Client: How does a binder grip a surface that mixes acidic side chains with exposed hydrophobic ones?

Consultant: It has to pair charges and cover greasy patches without mismatching the two. The target here is an HMA domain-containing protein from Bacteroidota, and the binder is a 94-residue minibinder. All structures and outcomes come from computational prediction, with nothing measured.

Client: The target sequence is: MVEVFKTNVQEVAISTMLIQKLLDRFKADKISFDLEDCDKVLRVEGDNFSPDEIIESVNSFGYNCEILAY

The starting binder, our first reference, is: QQQQQQQQIQQLRQKLASGRLLSKEEMREIARQIYTIKEQEREEQERREGKNAKFRISSSLARLLSLFRLVQKINQKNPGRPPSEEDQREIRRQ

Predicted starting complex, target first:
Amino acid sequence: MVEVFKTNVQEVAISTMLIQKLLDRFKADKISFDLEDCDKVLRVEGDNFSPDEIIESVNSFGYNCEILAY
Amino acid sequence: QQQQQQQQIQQLRQKLASGRLLSKEEMREIARQIYTIKEQEREEQERREGKNAKFRISSSLARLLSLFRLVQKINQKNPGRPPSEEDQREIRRQ
Repeated sequence: MVEVFKTNVQEVAISTMLIQKLLDRFKADKISFDLEDCDKVLRVEGDNFSPDEIIESVNSFGYNCEILAY
Repeated sequence: QQQQQQQQIQQLRQKLASGRLLSKEEMREIARQIYTIKEQEREEQERREGKNAKFRISSSLARLLSLFRLVQKINQKNPGRPPSEEDQREIRRQ
């Protein structure tokens, strides 16, 4: 499954840290940030994650995260 | 498969340009597909040109993404209502 999120993550170092933390927790296959995108899109691909849990995890590190297409 | 991606881009454009109200779930699925195609383009470019090359989105995907954001903006202005005639003309201009 794939989900995409709008975030306010702007720095490569933050995105790298968040990818590592999310991979450690969710066992996702691929996680990426598109920091050139105007919405700083986070894309998560994998079989065993909940969008709400992704949002909660990103928020816990101090960053905004919401489902992109609302 | 570039031909398959271009067909998918065209199908997504047709959905967005339909002029009908797209549900939140329909928009969410379109977003998943757009950003999956974008990731596929990035991976393909990295295979051809290496990780140091600046990623350049294809023109067809750029236009699709622009259309998606226009429809998203229209939906946010008019929650639960189909696009107005004025909005449909703007959609067709894309």

The first trial is R28V+A31M. What do those binder residues touch?

Consultant: R28, in helix 2, forms a salt bridge with target E3, packs against I67 and Y70, and hydrogen-bonds to Y70. A31 grazes target V4, L68 and A69. The variant scores far below the reference. M31 rests on L68, but V28 hardly reaches Y70, and losing arginine's charge and length may be costly.

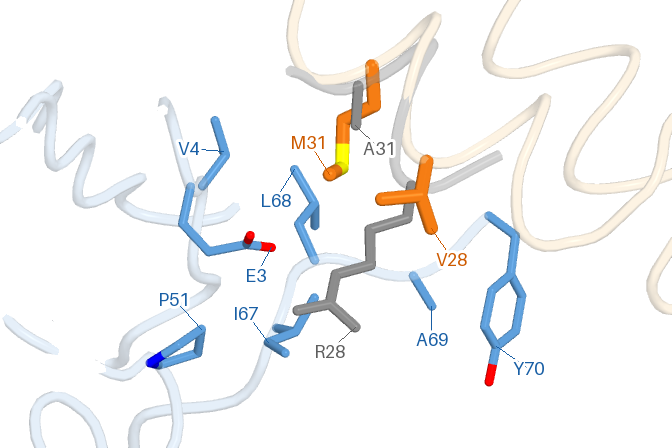
R28V+A31M near target E3, L68 and Y70, with old side chains gray, new ones orange and target residues blue. Throughout, dashed lines are the polar contacts of just the one model drawn; the description keeps to bonds found in a majority of the models.

Client: What about R32T+Q72E+Q76F?

Consultant: R32 pairs with target E3 and hydrogen-bonds to V2's backbone. In helix 3, Q72 and Q76 bond to the backbones of target L68 and Y70. The modelled interface deteriorates sharply. All those polar links vanish, a plausible cause, though T32 still touches V2.

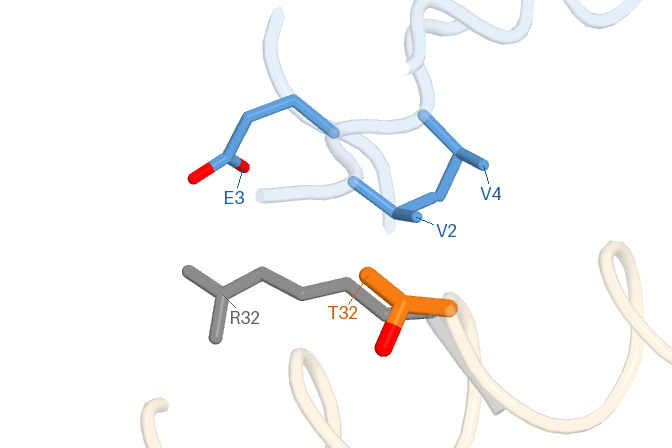
R32T beside target V2, E3 and V4.

Client: And K24R+R69K?

Consultant: K24 lies against target Y70, while R69 bridges D37 and D39 and touches C38. This ranks better and becomes the reference. Both new residues keep the same partners, and two salt bridges elsewhere disappear, so the contacts don't explain the gain.

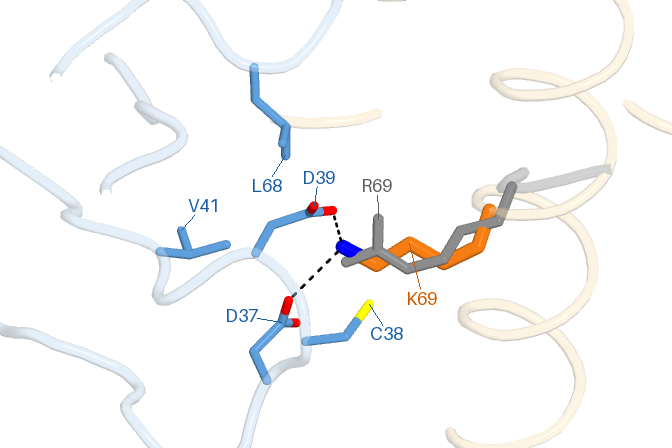
R69K beside target D37, C38 and D39.

Client: How does R28M+L65Y+Q76M fare?

Consultant: R28 pairs with target E3, while L65 and Q76 only brush D37 and Y70, respectively. The modelled interaction gets weaker. Y65 hydrogen-bonds to D37 and M76 packs against Y70, but M28 offers only nonpolar contact with I67 and A69. The missing salt bridge may outweigh the additions.

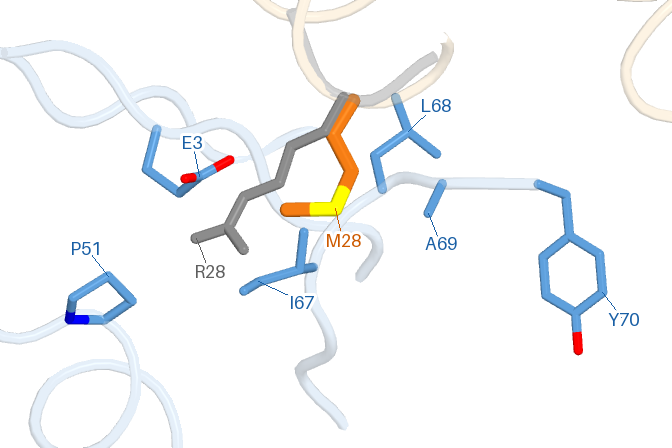
R28M near target E3, I67 and A69.

Client: What happens with M27F+Y35Q?

Consultant: M27 skims target A69. Y35 covers V4, V41, L68 and D37, also hydrogen-bonding to D37. The pair is predicted to be strongly deleterious, and no reliable binding arrangement emerges. Glutamine probably cannot replace the ring over that hydrophobic patch, though F27 may contribute.

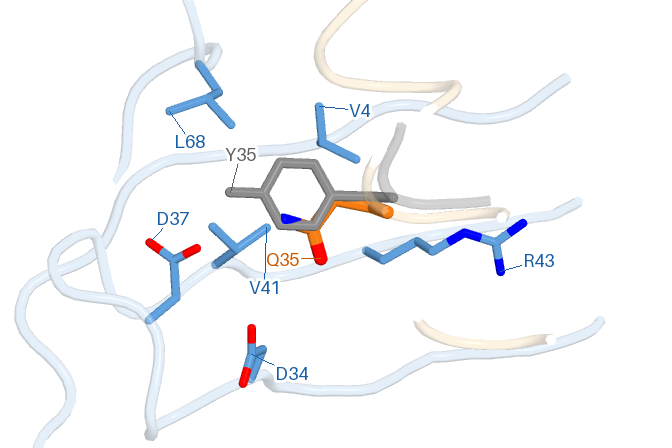
Y35Q with target V4, D37, V41 and L68.

Client: Take A31T+E39D+K69R.

Consultant: A31 sits lightly by target V4 and L68, E39 by S32 and R43, and K69 bridges D37 and D39. This ranks much worse. T31 presses on V4 and L68, and binder D39 pairs with target K30 and R43, but R69 loses target D39. That loss or crowding at 31 could be responsible.

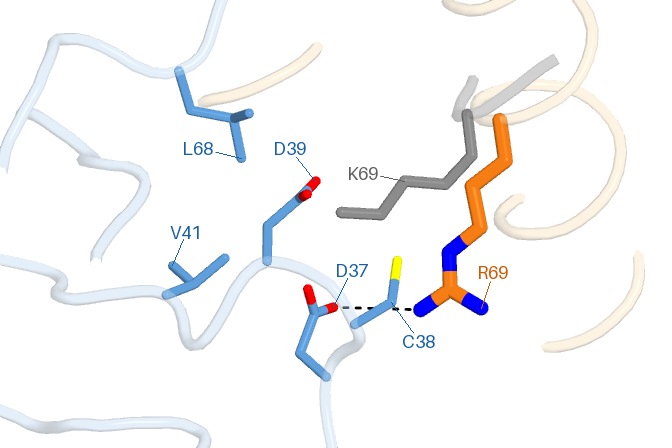
K69R near target D37 and D39.

Client: And R28Q+K38L?

Consultant: R28 and K38 pair with target E3 and D34, respectively. The variant scores far below the reference, with its placement uncertain. Removing two positive charges opposite acidic residues is the likely reason.

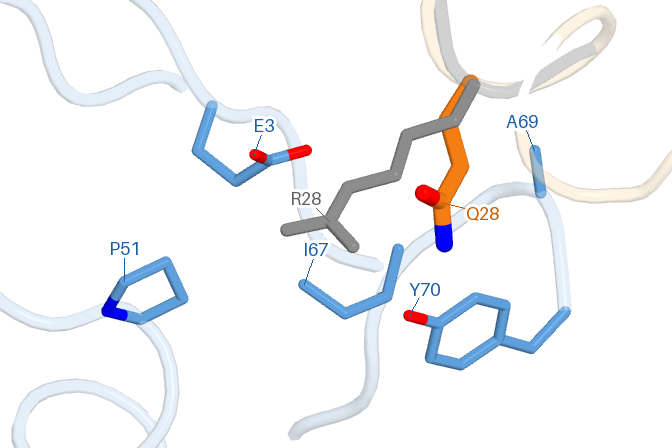
R28Q, overlaid on the earlier design's pose, near target E3 and I67.

Client: What of A31K+K38R+L65R?

Consultant: A31 grazes target V4 and L68, K38 pairs with D34, and L65 brushes D37. The modelled interaction gets much weaker. R38 keeps D34 and R65 bridges D34 and D37, but K31 lies against V4, L68 and Y70. A charge in those hydrophobic surroundings may cost more than the new bridges provide.

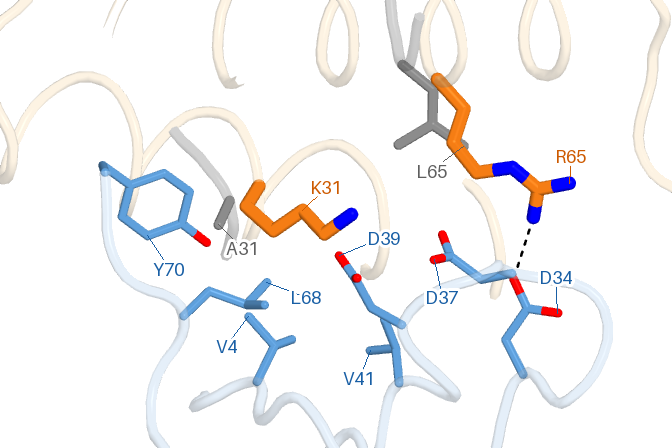
A31K+L65R with target V4, D34, D37 and L68.

Client: How about E39D+F68T?

Consultant: E39 has slight contact with target S32 and R43, and F68 leans on target L68. The modelled interface deteriorates. Binder D39 again bridges K30 and R43, while T68 has no lasting partner. Those bridges apparently don't compensate for the lost ring.

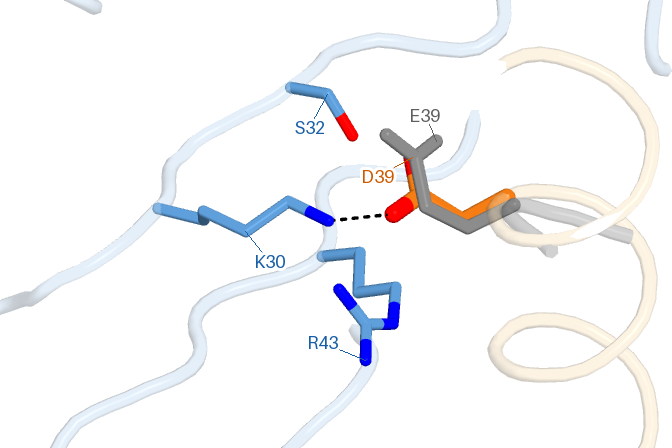
E39D near target K30, S32 and R43.

Client: And R24K+T36S+Q72R?

Consultant: R24 rests on target Y70, T36 hydrogen-bonds to R43, and Q72 to L68's backbone. The set is predicted to be neutral, so the reference stays. All three contacts survive. R72 adds a bridge to target D39 but approaches positive K6, and these effects may cancel.

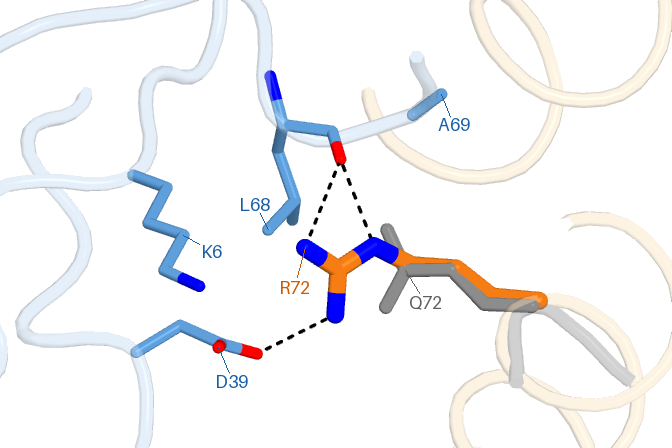
Q72R near target K6, D39 and L68.

Client: What does E39L+I57P+Q72M do?

Consultant: E39 skims target S32 and R43, I57 is a loop residue without steady contact, and Q72 bonds to L68's backbone. The variant scores above the reference and replaces it. L39 packs against target R43 and M72 against L68 and A69, while P57 stays uninvolved. Binder K38 and R42 regain bridges to D37 and D34, respectively. Better nonpolar packing may help, though no mutation is isolated.

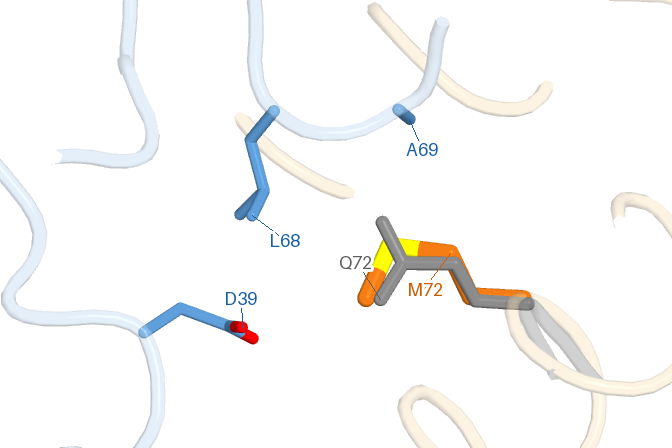
Q72M beside target L68 and A69.

Client: And Q1N+N75F+R81Q?

Consultant: None of these touches the target consistently; N75 is in helix 3 and the others are in loops. The modelled interface improves, making this the reference. F75 packs against target Y70, which also gains hydrogen bonds to binder L22 and R24. Enclosing that terminal tyrosine is a plausible benefit, although N1 and Q81 could act indirectly.

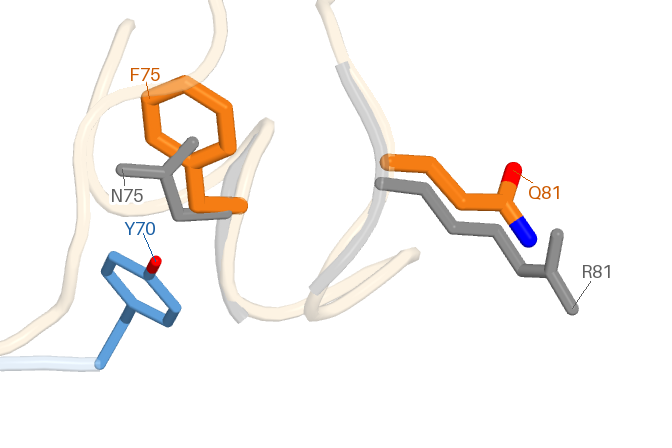
N75F+R81Q with target Y70.

Client: What about K38Y+K54R?

Consultant: K38 bridges target D34 and D37, and the loop residue K54 barely reaches E36. This ranks far worse, without a dependable pose. Tyrosine cannot balance those aspartates, which seems more important than the conservative loop mutation.

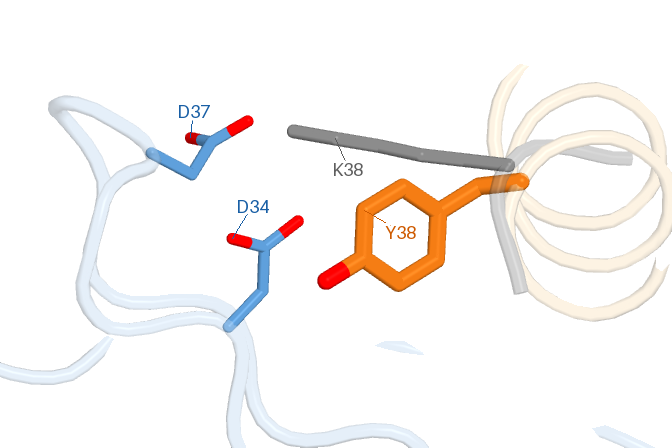
K38Y, superimposed on the earlier design's pose, near target D34 and D37.

Client: And A31R+P79F?

Consultant: A31 now packs against target L68, and P79, in a loop, grazes Y70. The combination is predicted to be highly deleterious, and its docking is uncertain. Arginine may not fit alanine's space, or replacing proline may disturb the loop.

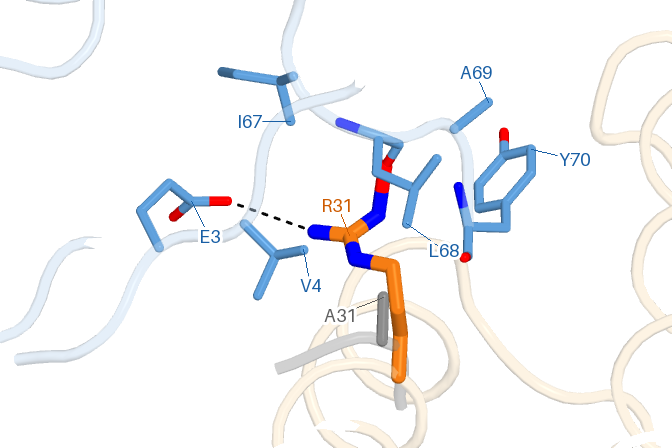
A31R near target V4, L68 and Y70.

Client: How does R28W+A31L+K38Y come out?

Consultant: R28 pairs with target E3, A31 touches L68, and K38 bridges D34 and D37. It scores far below the reference, again with no trustworthy placement. Lost charges and added bulk could both contribute.

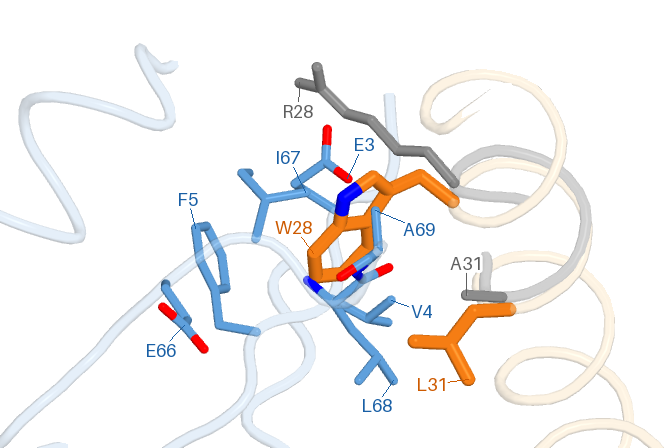
R28W+A31L, overlaid on the earlier design's pose, near target E3, V4 and L68.

Client: And R42K+Q76N?

Consultant: R42 pairs with target D34, and Q76 lies against Y70. The variant ranks about level with the reference, which is retained. N76 keeps its contact, while K42 loses its bridge. That bridge seems dispensable, perhaps because K38 also serves D34.

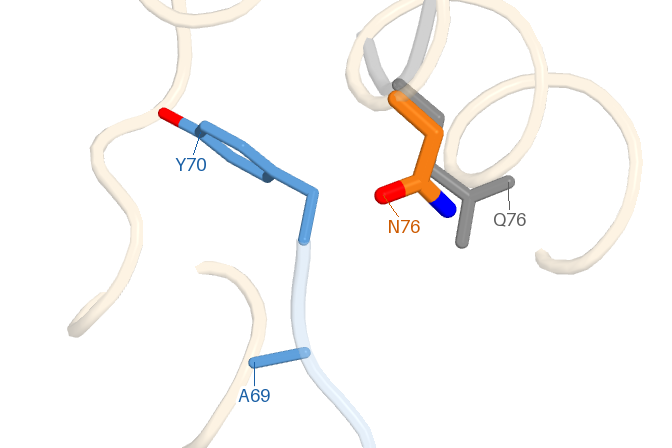
Q76N beside target A69 and Y70.

Client: What happens with F68M+P79F?

Consultant: F68 packs against target L68, and P79 brushes Y70. The modelled interaction gets far weaker. The binder shifts, M68 meets Y70, and F79 finds no steady partner. L22 and R24 lose their hydrogen bonds to Y70, suggesting that one or both original residues help maintain the alignment.

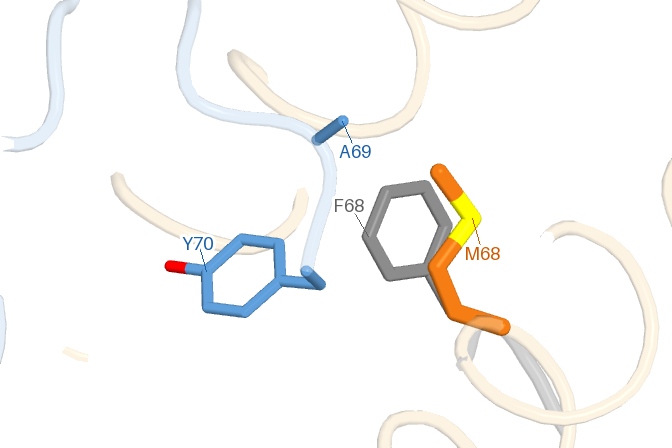
F68M near target A69 and Y70, with the old binder overlaid on the new pose.

Client: Which design is best overall?

Consultant: The one carrying K24R+R69K, E39L+I57P+Q72M and Q1N+N75F+R81Q. It ranks far better than the start, with a confidently predicted interface.

Its sequence is: NQQQQQQQIQQLRQKLASGRLLSREEMREIARQIYTIKLQEREEQERREGKNAKFRPSSSLARLLSLFKLVMKIFQKNPGQPPSEEDQREIRRQ

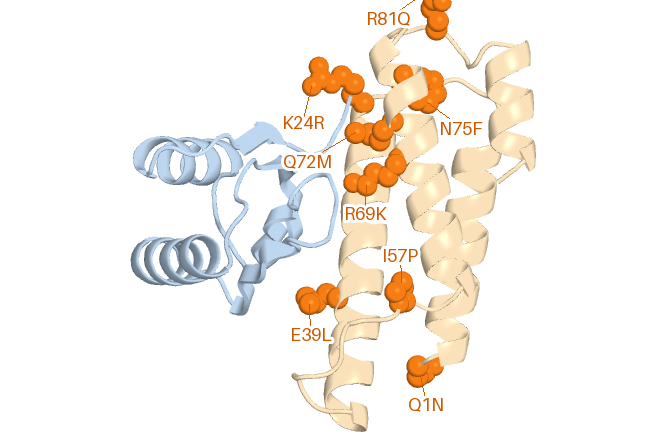
The final complex, with the target pale blue, the binder pale orange and side chains that differ from the start as orange spheres.

Client: So what does this target want?

Consultant: The predictions favor positive side chains facing its acids: binder R28 and R32 at E3, K38 at D34 and D37, and K69 at D37 and D39. They favor binder Y35 over target V41 and L68, F68 and M72 against L68, F75 against Y70, and L39 along R43, with a small alanine at binder position 31.

They disfavor removing the charges at binder 28, 32 or 38, enlarging A31, or replacing Y35, F68 or P79, and extra salt bridges alone don't ensure a better rank. Because the mutations came in groups, each single-position preference remains an inference.